# Mutating a minibinder against an anti-sigma factor antagonist

The target was an anti-sigma factor antagonist from Actinophytocola sp., or possibly one domain of it.

Target sequence: MERVLLDLAQEMVGDAVVVRAAGEIDLVSAPEFRSHLERACAHATPPEHVVADLTGVSFLGSAGLSVLLDIDERCRNRHTPLRVVATSPGTVRPLQVTGLDRVLNVVASLTEVPRPR

Starting binder sequence: SHDEDDERYKLLIKYKDKDGNVFTYVFDLSKSTAERLIDFLRENENDDEDYKVVEIEVRPVEN

Modelled complex:
């Protein structure tokens, strides 16, 4: 079996189009990360929203941060806002150091994502 | 005034941590995303003592 540096999956959880990521998001894997989030953003229709679930991510580099920022803007423009689940030091620390944890809507778990009634 | 602005920009942000180390993050962003980020960082600087933004440089990206 091939080793996979970044594993990506999409699923619906309530009103959220969730992209689950596991592994490392760096210059090499960021294009695939972007592609999956772009598809999720295009799939979502209001009142749905998009979740980037980074719980399984051990490294989030500047290329991955760029993806999140661009997707955040795209999702905002489509009225299907982006939320980012980040719990590990490899994702929380880069978000804190860059100040992007105040730009992006970062939550500690999927249970903090609002659900429409 | 009818078309979205799809221009790409490199946004180079230099940070300084509490130990005085300087590091740079390079973002490849749409123009609107880059402008929004710059505005946010200018208006919200020094909320986090783990870093300080010391320089922001914007360069157009050609493809």
């Amino acid at each position: 079996m091939e080793r996979v540096l970044l594993d990506l999956a999409q699923e619906m959880v309530g009103d959220a189009v969730v992209v689950r990521a596991a592994g490392e998001i760096d210059l090499v894997s960021a294009p695939e990360f972007r592609s999956h989030l772009e598809r999720a953003c295009a799939h979502a229709t209001p009142p749905e929203h998009v979740v980037a679930d980074l719980t399984g991510v051990s490294f989030l580099g500047s290329a991955g941060l760029s993806v999140l920022l661009d997707i955040d803007e795209r999702c905002r423009n489509r009225h299907t806002p982006l939320r980012v689940v980040a719990t590990s030091p490899g994702t929380v620390r880069p978000l804190q150091v860059t100040g992007l944890d105040r730009v992006l809507n970062v939550v500690a778990s999927l249970t903090e994502v609002p659900r429409p009634r | 005034s009818h078309d979205e602005d799809d221009e790409r920009y490199k946004l180079l942000i230099k940070y300084k941590d509490k130990d005085g180390n300087v590091f740079t993050y390079v973002f490849d962003l749409s123009k609107s995303t880059a402008e929004r980020l710059i505005d946010f960082l200018r208006e919200n600087e020094n909320d986090d003592e783990d870093y300080k933004v010391v320089e922001i440089e914007v360069r157009p990206v050609e493809n």

All structures and outcomes here were computed by prediction, not measured in a laboratory.

## Trial 1: Y15→F and F40→Y

Together, Y15→F and F40→Y were predicted to reduce affinity relative to the starting binder. On the binder's first strand, Y15 had packed on target T98 and hydrogen-bonded to its backbone. Phenylalanine packed on target V97 and T98 but, lacking a hydroxyl, lost the bond, a plausible cost. In the binder's helix, Y40 kept F40's packing on target R102 and V103.

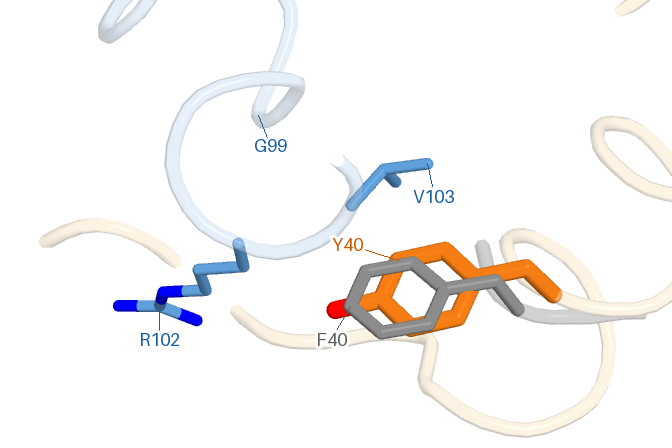
F40→Y beside target G99, R102 and V103, with the old side chain gray, the new one orange and target residues blue. Only one of the repeated predictions is pictured each time, with dashes for its possible hydrogen bonds; the discussion ignores those that don't recur across predictions.

## Trial 2: Y15→K and R36→A

The Y15→K, R36→A variant looked like a worse binder in the prediction than the current lead, still the starting design. Lysine hydrogen-bonded to the backbone of target V97 and T98. In the helix, alanine gave up R36's salt bridge to target E73, although binder T33 gained hydrogen bonds there. Losing either the bridge or the aromatic ring may have hurt.

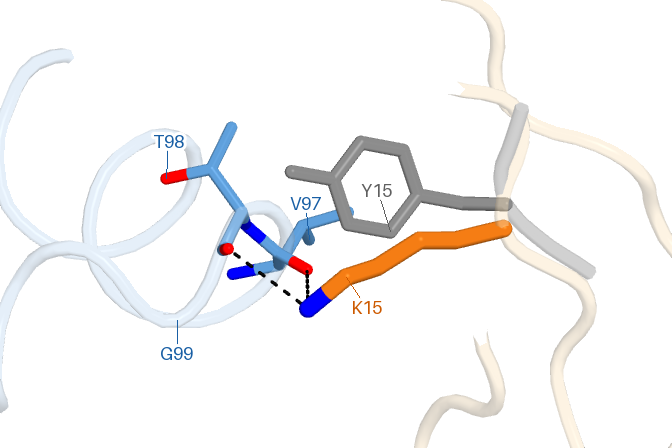
Y15→K beside target V97, T98 and G99.

## Trial 3: D28→T and D48→M

Where D28→T and D48→M were made, modelled affinity slipped. On the second strand, T28 kept the backbone hydrogen bond to target S66, while M48, in a loop, only grazed target R102. Binder D47 gained a backbone bond to that arginine, and binder Y25 lost its packing on target S62. These changes did not clearly explain the decline.

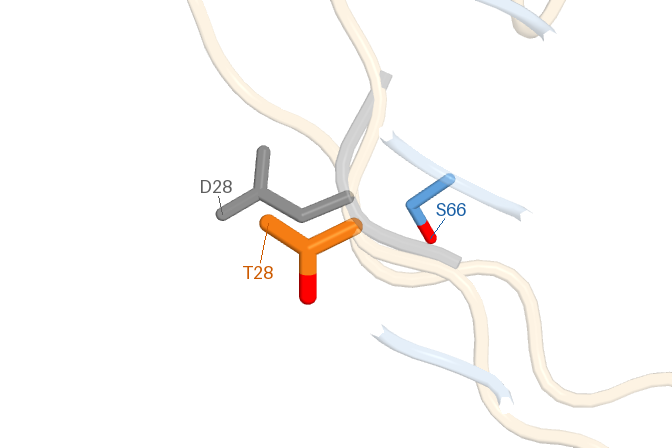
D28→T beside target S66.

## Trial 4: L29→F and Y51→W

L29→F with Y51→W left the binder's predicted hold far looser. On the second strand, L29 had packed on target S66 and L69; phenylalanine lay against S62 and L65 instead. In the loop, W51 added target Q96 to its contact with V97. The pose shifted, and binder R8 lost its salt bridge to target D70, suggesting that the original fit could not accommodate the added bulk.

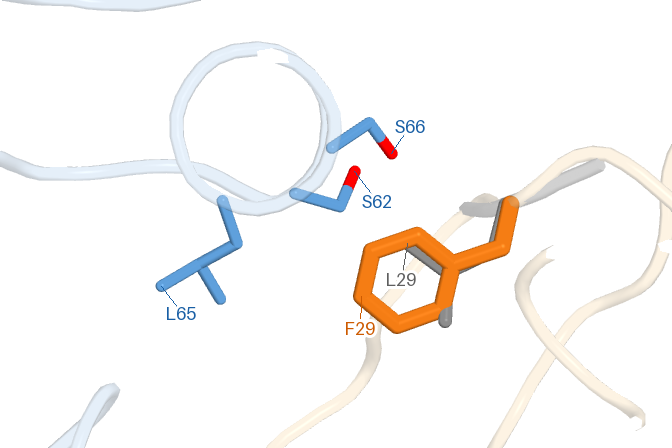
L29→F beside target S62, L65 and S66, with the old binder laid onto the new pose.

## Trial 5: D28→N and S30→N

Engineered into the current lead, D28→N and S30→N roughly preserved computed binding. Both strand positions kept their backbone hydrogen bonds, to target S66 and D70 respectively. N30 added another bond to D70, and binder E49 formed a salt bridge with target R102, without evident benefit. Neither mutation was kept.

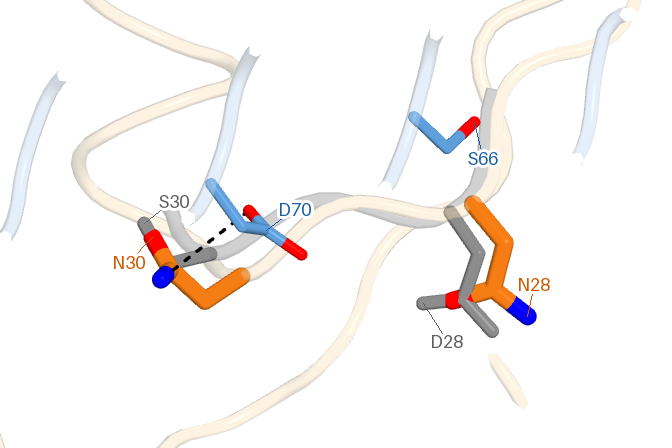
D28→N and S30→N beside target S66 and D70.

## Trial 6: S30→E

Binding-wise, the S30→E variant was predicted to be improved, and it became the current lead. Glutamate retained the backbone bond to target D70, packed against that residue and formed a salt bridge with target R74. The bridge, which neither serine nor asparagine could supply, probably outweighed having a negative charge near D70.

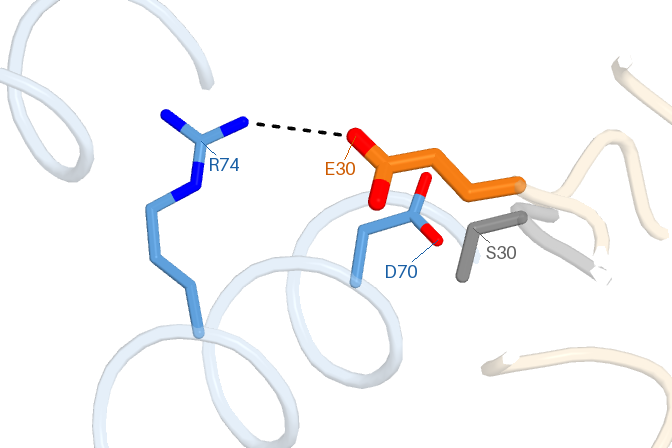
S30→E beside target D70 and R74.

## Trial 7: D47→I and D50→G

D47→I with D50→G was an affinity-enhancing change in the prediction, and both were carried forward. Neither loop aspartate had made steady contact. Isoleucine packed on target G99, and binder N46 gained a backbone bond to target R102. G50 made no steady contact, but glycine's flexibility might have helped the loop settle, so the credit could not be divided.

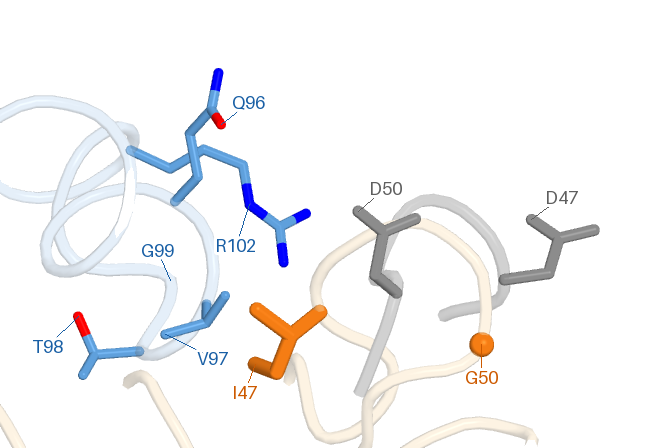
D47→I and D50→G near target Q96, V97, T98, G99 and R102, with the old binder laid onto the new pose.

## Trial 8: F40→L and L41→W

The F40→L, L41→W variant looked, as modelled, like a far worse binder than the current lead. In the helix, leucine kept F40's packing on target V103 but not R102, and tryptophan lost L41's faint contact with target T98. The newly gained contacts of binder N46 and I47 also vanished, suggesting that this stretch of helix supported the loop.

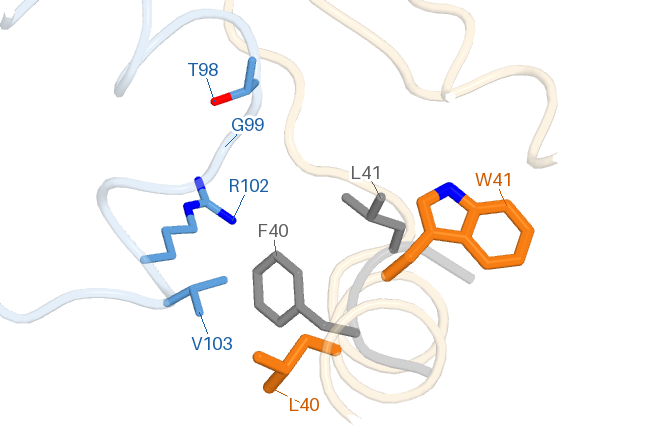
F40→L and L41→W near target T98, G99, R102 and V103.

## Trial 9: R36→K

With R36→K, predicted affinity was about preserved, and the current lead kept arginine. Lysine maintained the salt bridge to target E73 and added packing there, while remaining near the like charge of target R76. Either positive side chain apparently served.

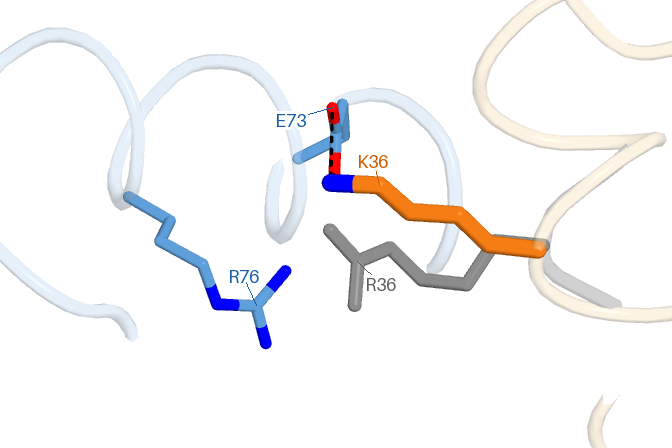
R36→K beside target E73 and R76.

## Trial 10: Y15→L and L29→E

Y15→L with L29→E left the expected hold on the target far looser. The complex could not be placed with confidence, so the new contacts were unknown. Leucine could not have made Y15's hydrogen bond to target T98, and glutamate put a charge where L29 had packed on hydrophobic target L69. Either could have been responsible.

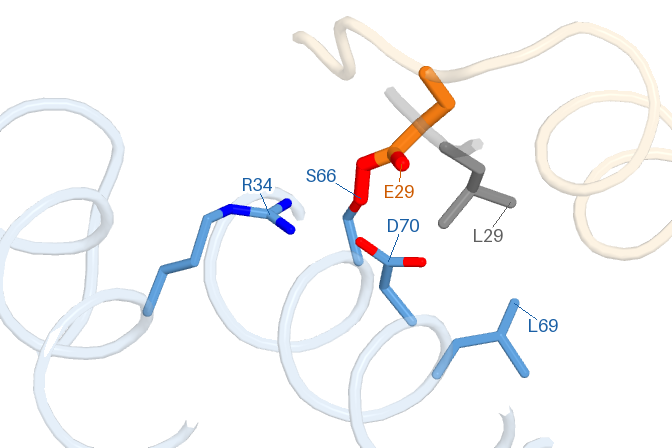
L29→E with target R34, S66, L69 and D70.

## Trial 11: R36→Y and F40→A

Introduced into the current lead, R36→Y and F40→A loosened predicted binding. Tyrosine packed on target R76 but gave up the salt bridge to E73, while alanine reached target V103 but not R102. New packing of binder L37 on target L69 apparently did not compensate.

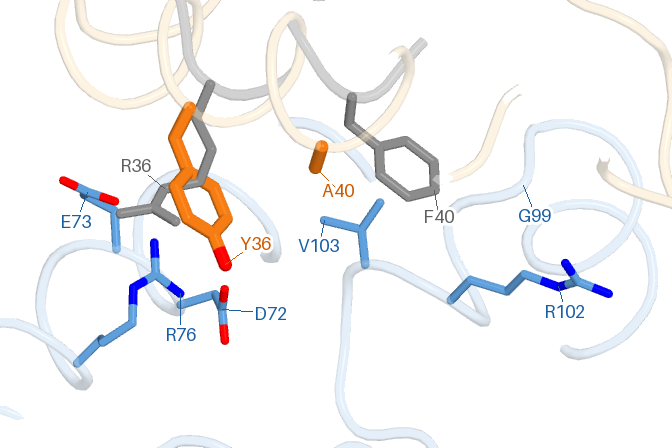
R36→Y and F40→A near target D72, E73, R76, G99, R102 and V103.

## Trial 12: N44→F and Y51→R

The N44→F, Y51→R variant was impaired in its computed binding. Loop position 44 exchanged a marginal contact with target R102 for an equally faint one with G99, and R51 packed on target V97 as tyrosine had. The contacts explained little, though a positive charge may have been unwelcome near the target's arginines.

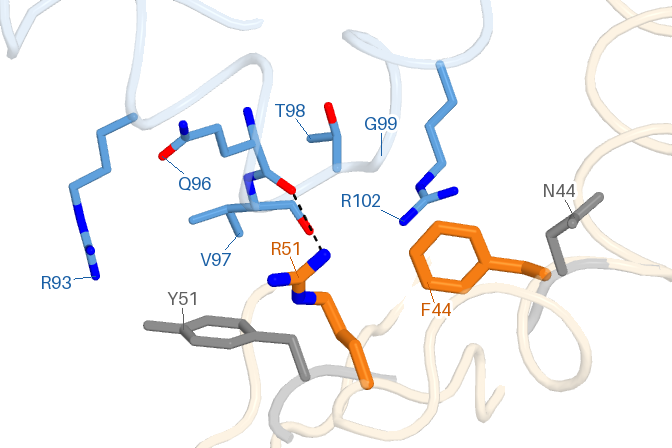
N44→F and Y51→R near target R93, Q96, V97, T98, G99 and R102.

## Trial 13: F23→Y and D48→M

F23→Y with D48→M was predicted to enhance affinity, and the pair joined the current lead. On the second strand, tyrosine kept its packing on target V97 and added a hydrogen bond to that residue's backbone. Methionine packed on target Q96 and V97, where aspartate had made no steady contact. Binder I47 gained packing on target T98, while binder Y51 left V97.

D48→M had also been part of the unfavorable pair in trial 3. The altered loop may have positioned it better here, but its partner mutation differed too.

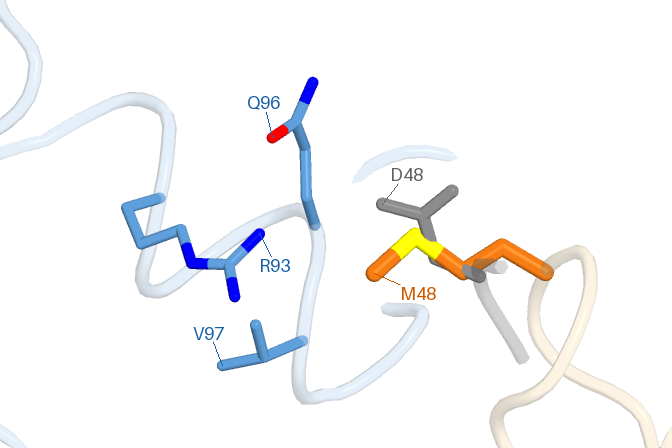
D48→M beside target R93, Q96 and V97.

## Trial 14: Y15→F and N44→Y

The Y15→F, N44→Y variant looked like a far worse binder in the prediction. F15 again lacked the hydrogen bond to target T98. N44 had by now been packing on and hydrogen-bonding to target R102, whereas tyrosine made no steady contact. Binder Y23 also lost its bond to target V97, and binder I47 left V97 and T98, suggesting that these contacts depended on one another.

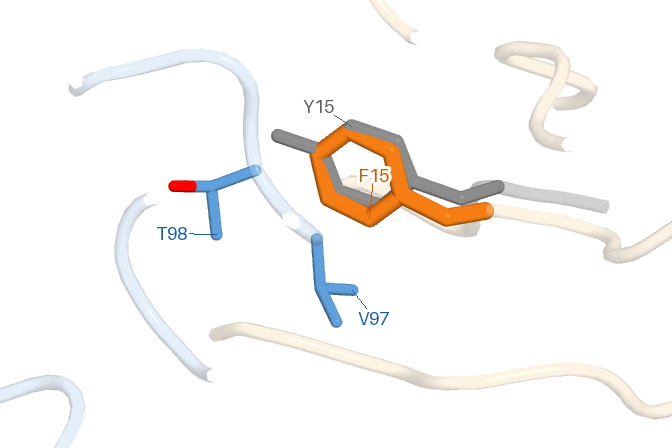
Y15→F beside target V97 and T98.

## Trial 15: F40→V

When F40→V was made, modelled affinity fell. Valine lost target R102 and only brushed V103, while binder I47 moved from target V97, T98 and G99 to R102. This single mutation isolated position 40: the large ring probably both covered the target and helped position the loop, consistent with the leucine and alanine variants.

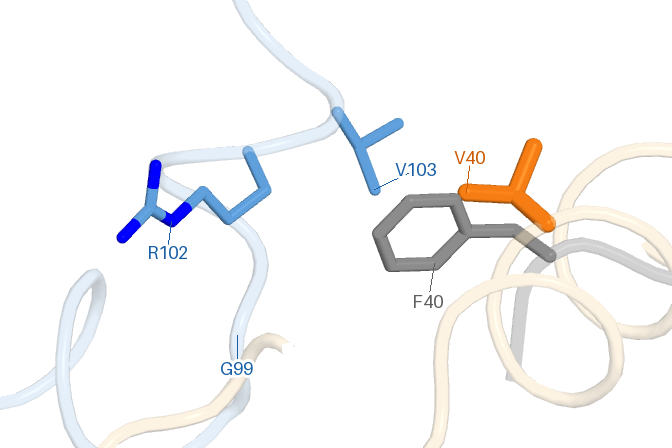
F40→V beside target G99, R102 and V103.

## Trial 16: D28→E

D28→E left the predicted hold about as it was and was not kept. The backbone hydrogen bond to target S66 persisted, as it had with threonine and asparagine, so this contact seemed indifferent to the side chains tried.

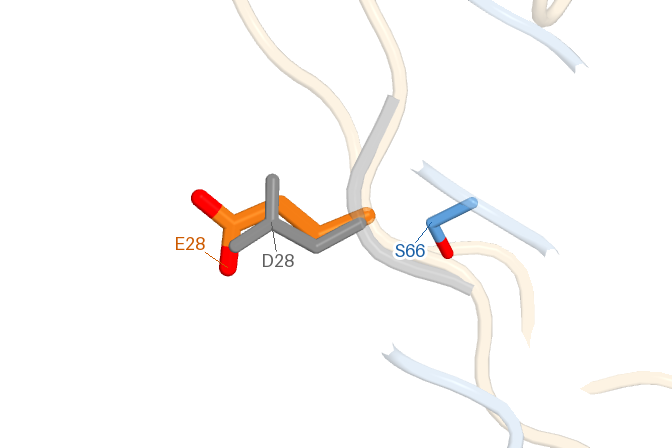
D28→E beside target S66.

## Trial 17: L11→I and Y25→F

Built into the current lead, L11→I and Y25→F greatly loosened predicted binding. Position 11, on the first strand, made no steady contact before or after. On the second strand, F25 kept Y25's packing on target S62, L65, V97 and T98, yet binder Y23 and I47 both lost target V97. The mutated residues' own contacts did not explain this; the missing hydroxyl or the newly β-branched residue may have disturbed the binder's structure.

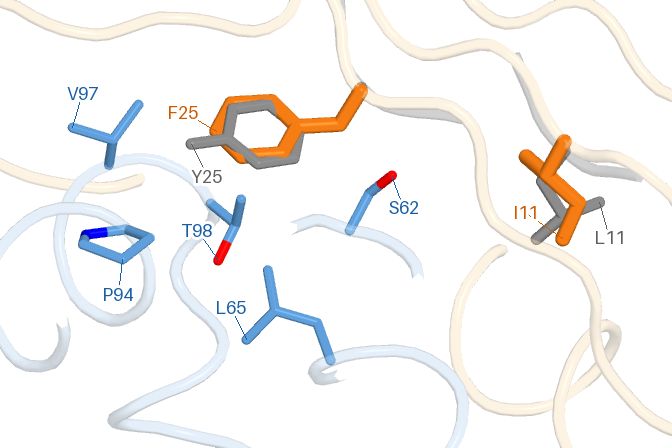
L11→I and Y25→F, shown with target S62, L65, P94, V97 and T98.

## What the target wants from a binder

The best design came from trial 13. It carried F23→Y, S30→E, D47→I, D48→M and D50→G, and was predicted to bind far better than the start, with a confidently modelled interface.

Final binder sequence: SHDEDDERYKLLIKYKDKDGNVYTYVFDLEKSTAERLIDFLRENENIMEGYKVVEIEVRPVEN

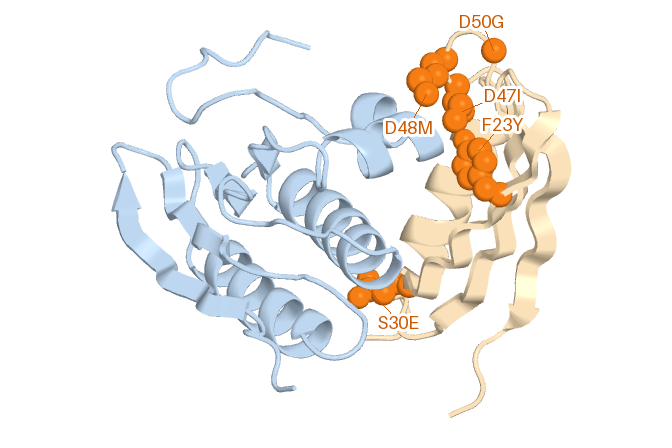
The whole final complex, with the target pale blue, the binder pale orange and side chains that differ from the start as orange spheres.

The predictions favored a hydrophobic binder strand, with Y25, F27 and L29 covering target L65, L69, T98 and L100, and backbone bonds from positions 26, 28 and 30 to target S62, S66 and D70. Along the charged edge, they favored glutamate at binder position 30 for target R74 and arginine or lysine at 36 for target E73, while binder R8 and T33 engaged target D70.

Around target Q96 to V103, the favored design had tyrosines at binder positions 15 and 23 to bond with the target's backbone, hydrophobic loop residues at 47 and 48, and glycine at 50. Binder F40 packed on target R102 and V103, and binder N44 hydrogen-bonded to R102.

The predictions most directly argued against shrinking binder F40. They also disfavored replacing binder Y15 or Y25, adding bulk or charge at 29, removing the positive charge at 36 and placing aromatics at 44, although each of those changes was tested only alongside another mutation.